Designing a minibinder for a Micromonospora SMI1/KNR4 family protein

An aspartate in a glycine-rich loop is the landmark of our site on this SMI1/KNR4 family protein from Micromonospora. Around it lie two tryptophans, a loop bearing an isoleucine, and the end of the target's chain.

The target sequence is: MNPAGWRQVLLSDDAYALRPPSSVAAVAQVESLLGVGLPADLRALYLATDGVFDKTGQWFVCWPLDEVIKRNQEAWAQEAEGRRQLLGFGDDGTGSPFCVSTSASGHVFIWDPIDAVAYPLATNLADFWRGWHAGTLKT

Our starting minibinder, 66 residues long, is: MILSDYEVFKAIYFLKKLRRRLKKDGGKDEELRRAFLRAASLMLAYFKENGDYAMYHIFSKIFEIQ

Folding the sequences together gives this model.
């Protein structure tokens, strides 16, 4: 989904507030600092917005890029088995990160920090978002 | 009654552990299912009664309580 498509989907109702788009340079800096490539759909999401805020729950479902850097560096420094292969980009409002694989696959996971295990949520980011917004994802 | 941030964290932690056990069992343990629903419903009622609509929304969304 391209950035315009992301904005259309995310603003289809009043549930979310979007930060201004990230620049191409800001996305490239994140990829360089973390040593990973963003999957194409996630990259397009950040070119549409530097974070998706749930207005009712008052948290970033998708984190601003500066939080993506900080939170992944912190999580990877803890060296939990399996977490290094995941790039967190948001959370469920209770501290369980939504992640994509660092191998740039399109699959979306939720990381359970209590048991240090990933659970698959969706095969791609568009389906993840559709299910999350509708409340049909099992997190 | 007012729960501290730590007590709310512990409740979330407990509920996530119960839900994981239910997922592993395929939802077949009826006593566990009832205990989970009772505990989750008590937390929703707590948030609603205390006007914490943000946590009410979050709990409803992640624990599938309608």
């Amino acid at each position: 989904m391209n950035p315009a498509g992301w904005r259309q989907v995310l603003l289809s109702d009043d549930a979310y507030a979007l930060r201004p788009p990230s620049s191409v340079a800001a996305v490239a800096q994140v990829e360089s600092l973390l040593g990973v490539g963003l999957p194409a759909d996630l990259r397009a999401l950040y070119l549409a917005t530097d974070g998706v805020f749930d207005k009712t729950g008052q948290w970033f479902v998708c984190w601003p890029l500066d939080e993506v850097i900080k939170r992944n560096q912190e999580a990877w420094a803890q060296e939990a088995e399996g977490r290094r292969q995941l790039l967190g980009f948001g959370d469920d409002g209770t501290g369980s990160p939504f992640c994509v694989s660092t191998s740039a696959s399109g699959h979306v996971f939720i990381w359970d920090p209590i048991d240090a295990v990933a659970y698959p949520l969706a095969t791609n980011l568009a389906d993840f978002w559709r299910g999350w917004h509708a409340g049909t994802l099992k997190t | 009654m007012i729960l501290s941030d730590y007590e709310v964290f512990k409740a979330i932690y407990f509920l996530k552990k119960l839900r994981r056990r239910l997922k592993k069992d395929g939802g077949k343990d009826e006593e566990l299912r009832r205990a989970f629903l009772r505990a989750a419903s008590l937390m929703l009622a707590y948030f609603k009664e205390n006007g914490d609509y943000a946590m009410y929304h979050i709990f409803s969304k992640i624990f599938e309580i309608q």

The binder meets the site with its first and third helices. Every structure and effect on binding here is computed rather than measured, and may be mistaken. Each mutant changes binder residues in the best design so far, the incumbent, and is compared with it.

What happens if we combine Lys16Phe, Tyr53Phe and Lys61Glu? Lys16, in the first helix, forms a salt bridge with the landmark, Asp92, and hydrogen bonds with target Thr94 and Ser96. In the third helix, Tyr53 has no steady contact, while Lys61 bonds to the backbone of target Trp132 and His133. The combination is predicted to be damaging, and the binder cannot be placed reliably. Losing both lysines' polar contacts is a likely cause.

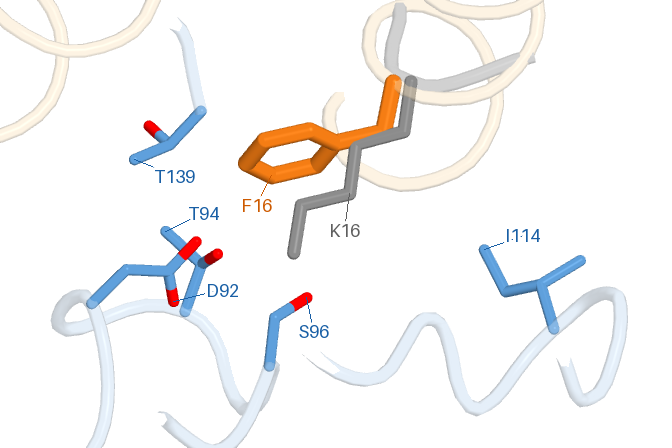
Lys16Phe is overlaid on the earlier pose near target Asp92, Thr94 and Ser96, with the old side chain gray, the new one orange and target residues blue. In every panel, a dashed line is a polar contact in that particular model; the text goes by what most predictions agree on, which may be fewer bonds.

How about something subtler, Ile58Leu? This third-helix isoleucine rests against target Gly57, Trp59 and Gly93. The mutant comes out behind in the prediction, with no dependable pose. Leucine has the same size but branches differently, so shape probably matters against this glycine-lined surface.

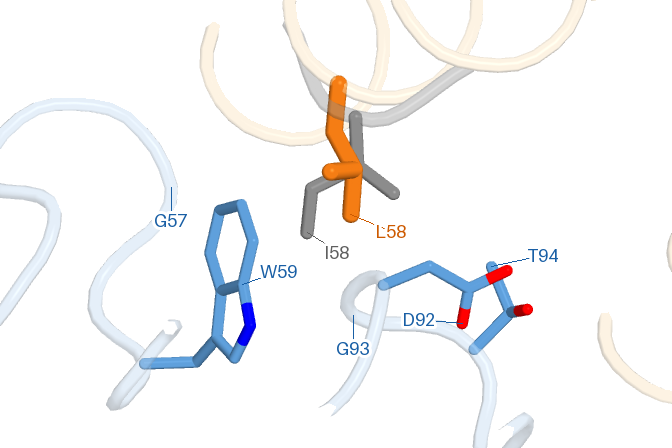
Ile58Leu is shown with target Gly57, Trp59 and Gly93.

Does Glu64Asp matter, when this loop glutamate only grazes target Leu137 and Lys138? The change is expected to reduce affinity, and the binder's placement becomes uncertain. It shortens the side chain and keeps the charge; such faint contacts do not explain the result.

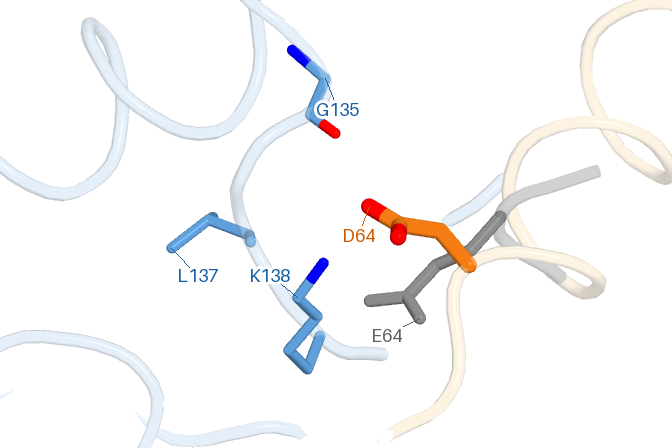
Glu64Asp is overlaid on the earlier pose beside target Gly135, Leu137 and Lys138.

What would Ile58Ser do where isoleucine meets target Trp59 and the two glycines? It is predicted to be deleterious, and no clear binding arrangement emerges. Small, polar serine presumably leaves that surface poorly covered.

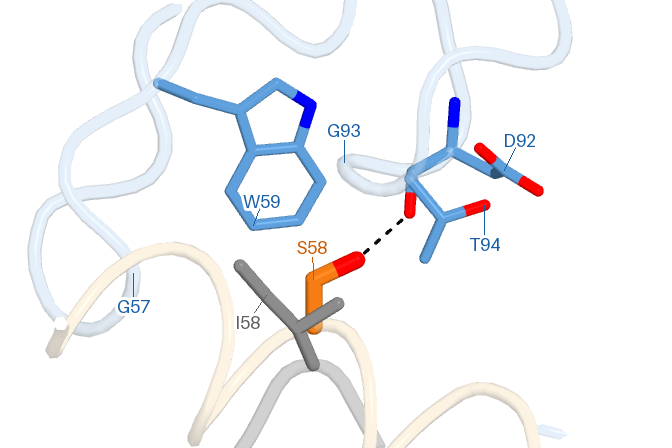
Ile58Ser appears against target Gly57, Trp59 and Gly93.

And Lys61Arg, where lysine lies on target Trp132 and bonds to its backbone and that of His133? This is predicted to be advantageous, and the mutant becomes the incumbent. Arginine keeps both Trp132 contacts, though the His133 bond is absent. Elsewhere, binder Tyr13 gains bonds to target Ser96 and contact with Asp112, while binder His57 loses its bond to target Asp54. Arginine's flat, charged end may suit the tryptophan, but the local contacts show no obvious gain.

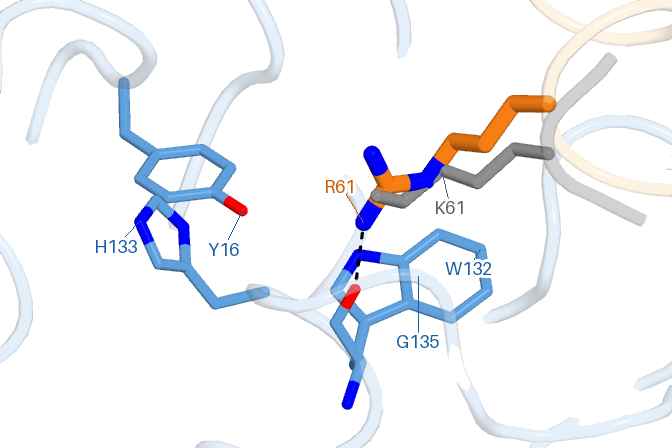
Lys61Arg is shown with target Trp132 and His133.

What if we pair Lys17Arg with Arg61Ile? Lys17, in the first helix, forms a salt bridge with target Asp115, and Arg61 holds target Trp132. The pair is expected to reduce affinity sharply, leaving no trustworthy pose. Isoleucine's side chain cannot donate a hydrogen bond, which makes it the likelier cause, although neither change is tested alone.

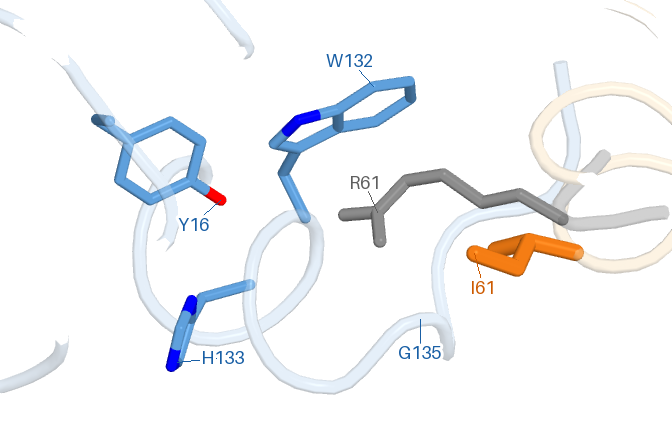
Arg61Ile is overlaid on the earlier pose near target Trp132 and His133.

How does Ile62Trp fare, given that this third-helix isoleucine sits against target Asp92 and Thr94? It comes out far behind in the prediction, without a settled placement. The large indole ring probably cannot fit so close to the loop.

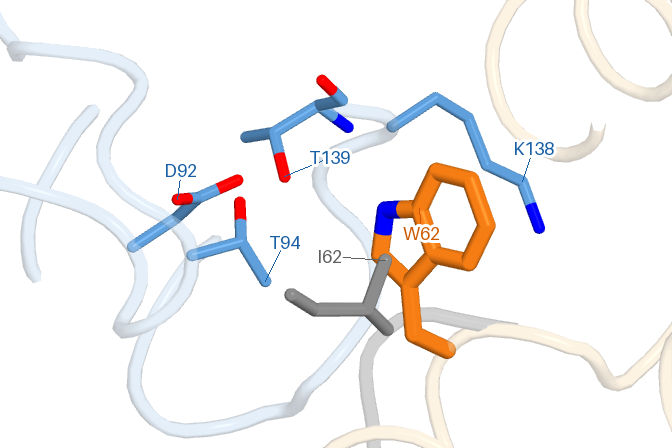
Ile62Trp is overlaid on the earlier pose beside target Asp92 and Thr94.

What do you expect from Phe9Glu, Lys17Glu and Ile58Ala together? Phe9, in the first helix, touches target Ile114, Lys17 pairs with target Asp115, and Ile58 covers the target's Trp59 patch. The set is predicted to be severely damaging, and the complex is poorly defined. Lost nonpolar packing and repulsion from Asp115 could both contribute.

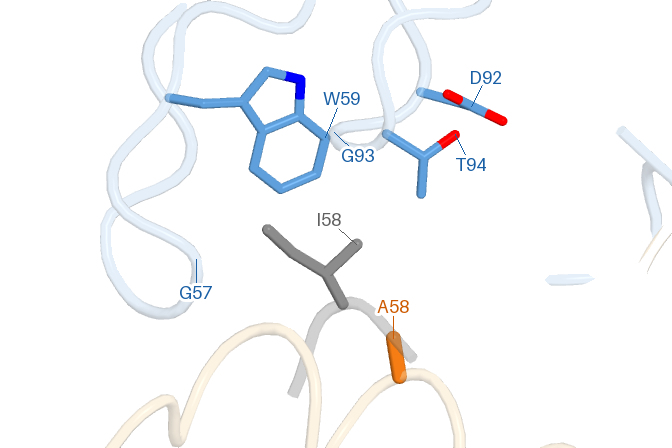
Ile58Ala is overlaid on the earlier pose with target Gly57, Trp59 and Gly93.

What about Tyr13His, in the first helix? The tyrosine bonds to target Ser96 and lies against Asp112, Pro113 and Ile114. This change is expected to reduce affinity. Histidine bonds to Asp112 and still touches Ile114, but gives up Ser96 and Pro113. Binder Arg19 also replaces Lys16 in bonding to the backbone of target Thr139. A smaller, more polar ring may cover this patch less well.

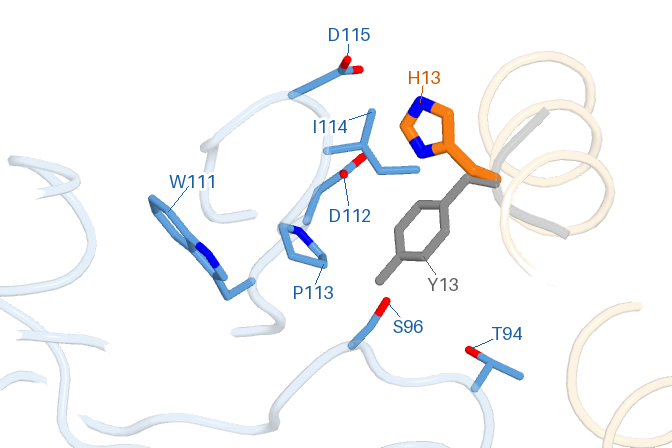
Tyr13His appears among target Ser96, Asp112, Pro113 and Ile114.

Where do Lys10Tyr, His57Tyr and Ile65Thr take us? His57, in the third helix, touches target Thr56, while first-helix Lys10 and loop residue Ile65 have no lasting partners. The trio is predicted to be beneficial, and all three join Arg61 in the incumbent. Tyr10 reaches target Ile114, Tyr57 bonds to target Asp54 and lies along Thr56 and Gly57, and Thr65 stays free. Binder Tyr13 trades target Ser96 and Pro113 for a bond to Asp115. The added aromatic packing plausibly helps, though we cannot divide the credit.

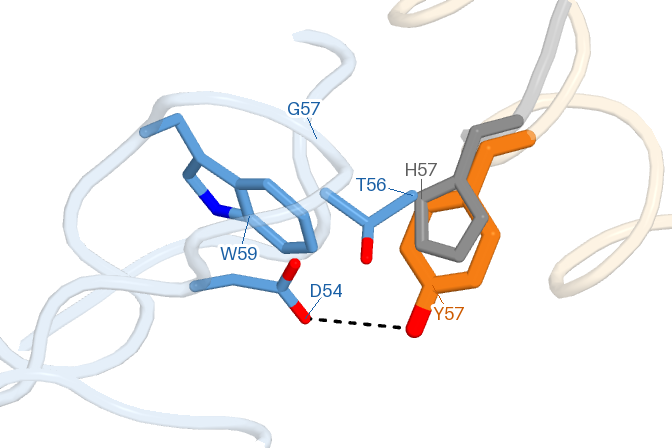
His57Tyr is shown with target Asp54, Thr56 and Gly57.

How does Ile58Thr, which keeps isoleucine's branching near the backbone, suit target Gly57, Trp59 and Gly93? It comes out behind in the prediction. Threonine retains only the Gly93 contact, suggesting that the position needs nonpolar reach as well as branching.

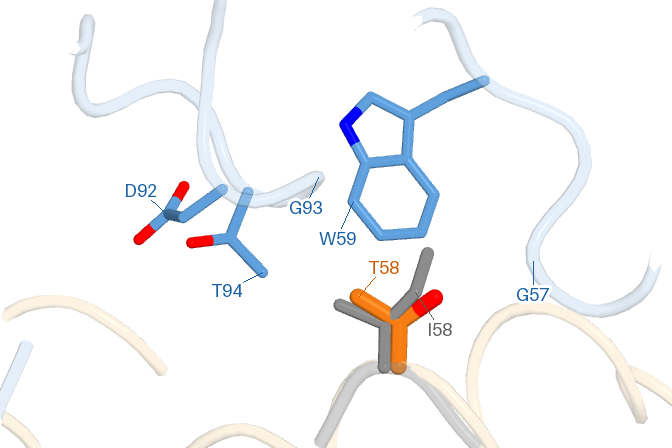
Ile58Thr appears beside target Gly57, Trp59 and Gly93.

What follows from Tyr13Asn, now that the tyrosine leans on target Ile114 and Asp115 and bonds to the latter? The change is predicted to be strongly deleterious, with no reliable pose. As with histidine, a shorter, polar side chain seems a poor partner for Ile114.

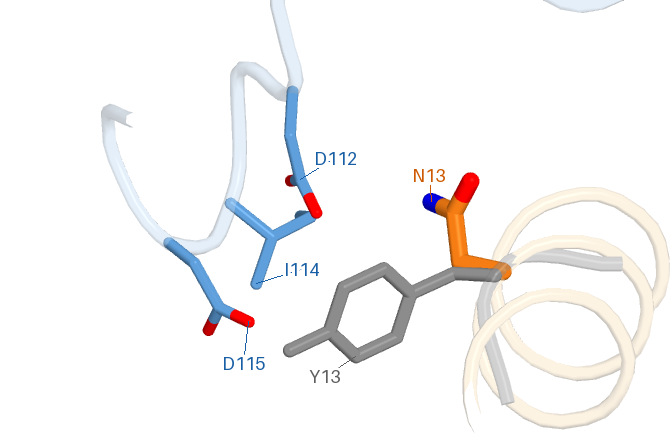
Tyr13Asn is overlaid on the earlier pose near target Asp112, Ile114 and Asp115.

And next door, what does Ile12Phe do where isoleucine rests on target Thr94? It is expected to reduce affinity greatly, and the binder finds no convincing position. As at binder position 62, an aromatic ring may crowd the loop.

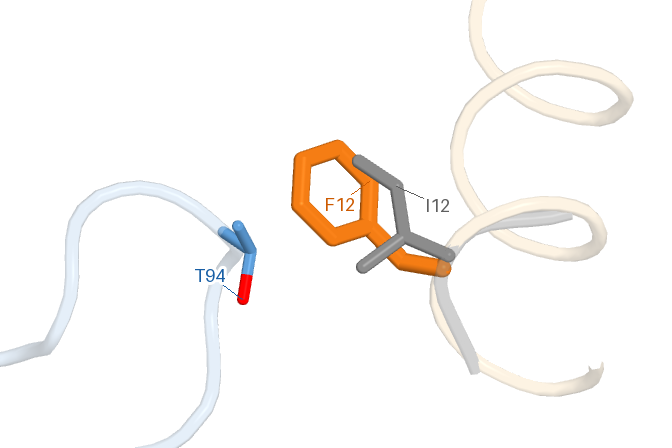
Ile12Phe is overlaid on the earlier pose beside target Thr94.

What if we make Ala54Gln, Tyr57Lys and Glu64Tyr? Ala54, in the third helix, sits on target Gly57, Tyr57 spans target Asp54, Thr56 and Gly57, and Glu64 now touches target Lys138. This mutant falls far behind in the prediction, and its contacts are uncertain. Crowding at Gly57 or losing the ring at binder position 57 might be responsible, but the changes cannot be separated.

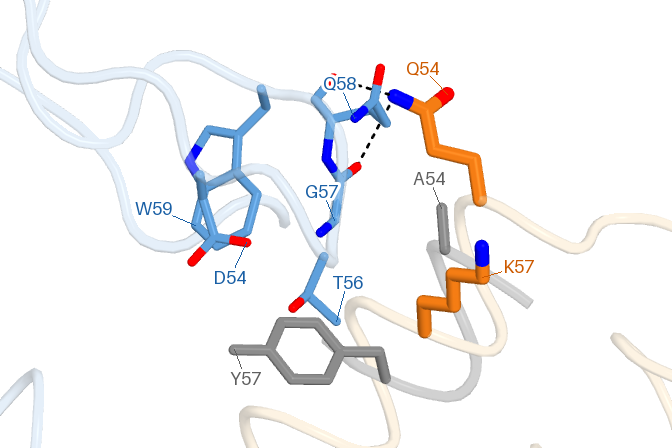
Tyr57Lys and Ala54Gln are shown with target Asp54, Thr56 and Gly57.

How about Tyr13Met with Glu64Gln, given the tyrosine's contacts with target Ile114 and Asp115 and the glutamate's with target Lys138? The pair is expected to enhance affinity greatly, and both changes enter the incumbent. Met13 lies against target Asp112 and Ile114, while Gln64 bonds to target Lys138 and the Gly135 backbone. Binder Phe9 gains contact with target Gly95 and Pro113, and binder Lys16 bonds to the backbone of target Thr139. Flexible, nonpolar methionine may let the helix settle, and glutamine can donate a hydrogen bond where glutamate cannot. Either or both could explain the gain.

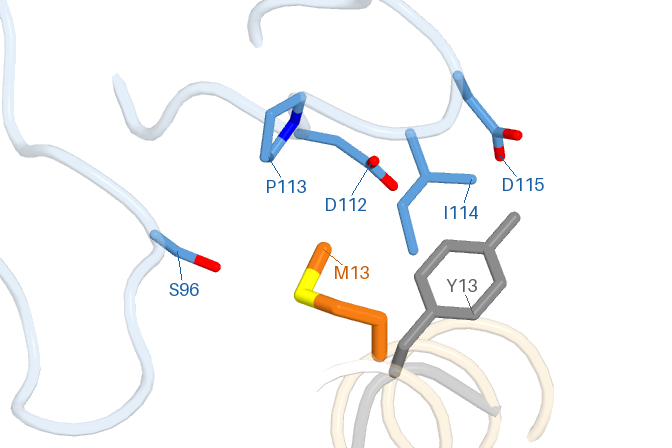
Tyr13Met appears with target Asp112, Pro113 and Ile114.

Do Glu49Ala, in the second helix, and Gln66Val, at the binder's tip, make a difference? Neither original residue has a steady target contact. The pair is predicted to be about neutral, so the incumbent stays. The replacements make no steady contact either, which probably explains it.

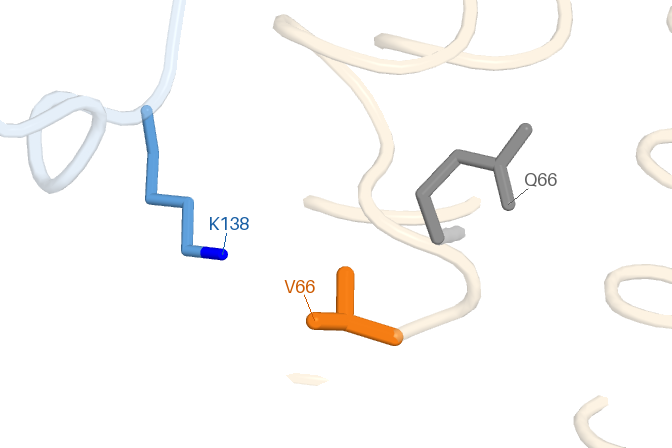
Gln66Val is shown with target Lys138, the old binder overlaid on the new pose.

The best design therefore carries Lys10Tyr, Tyr13Met, His57Tyr, Lys61Arg, Glu64Gln and Ile65Thr. It comes out far ahead of the start in the prediction, with a confidently modelled interface. In that model, Arg61 bonds to the backbone of both target Trp132 and His133, and Tyr57 keeps its packing on target Thr56 and Gly57 but lacks the Asp54 bond.

Its sequence is: MILSDYEVFYAIMFLKKLRRRLKKDGGKDEELRRAFLRAASLMLAYFKENGDYAMYYIFSRIFQTQ

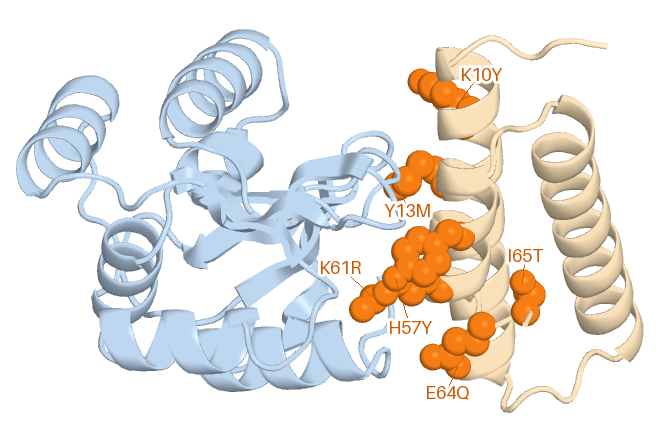
The final complex shows the target in pale blue and the binder in pale orange, with side chains that differ from the start as orange spheres.

So what does this target want? On the binder's first helix, the predictions favor lysines at 16 and 17 facing target Asp92 and Asp115, with aromatic rings at 9 and 10 and methionine at 13 around target Ile114. On the third helix, they favor isoleucine at 58 over leucine, serine or threonine against the target's Trp59 patch, and arginine at 61 against target Trp132. Alanine at 54 and tyrosine at 57 cover target Gly57, and glutamine at 64 offers hydrogen bonds to the target's tail. Several of these preferences rest only on combined changes.

The predictions argue against bulky rings replacing the binder's isoleucines at 12 and 62 beside target Thr94, shorter polar residues at 13, aspartate at 64, and combinations that remove the positive charges at 16, 17 or 61.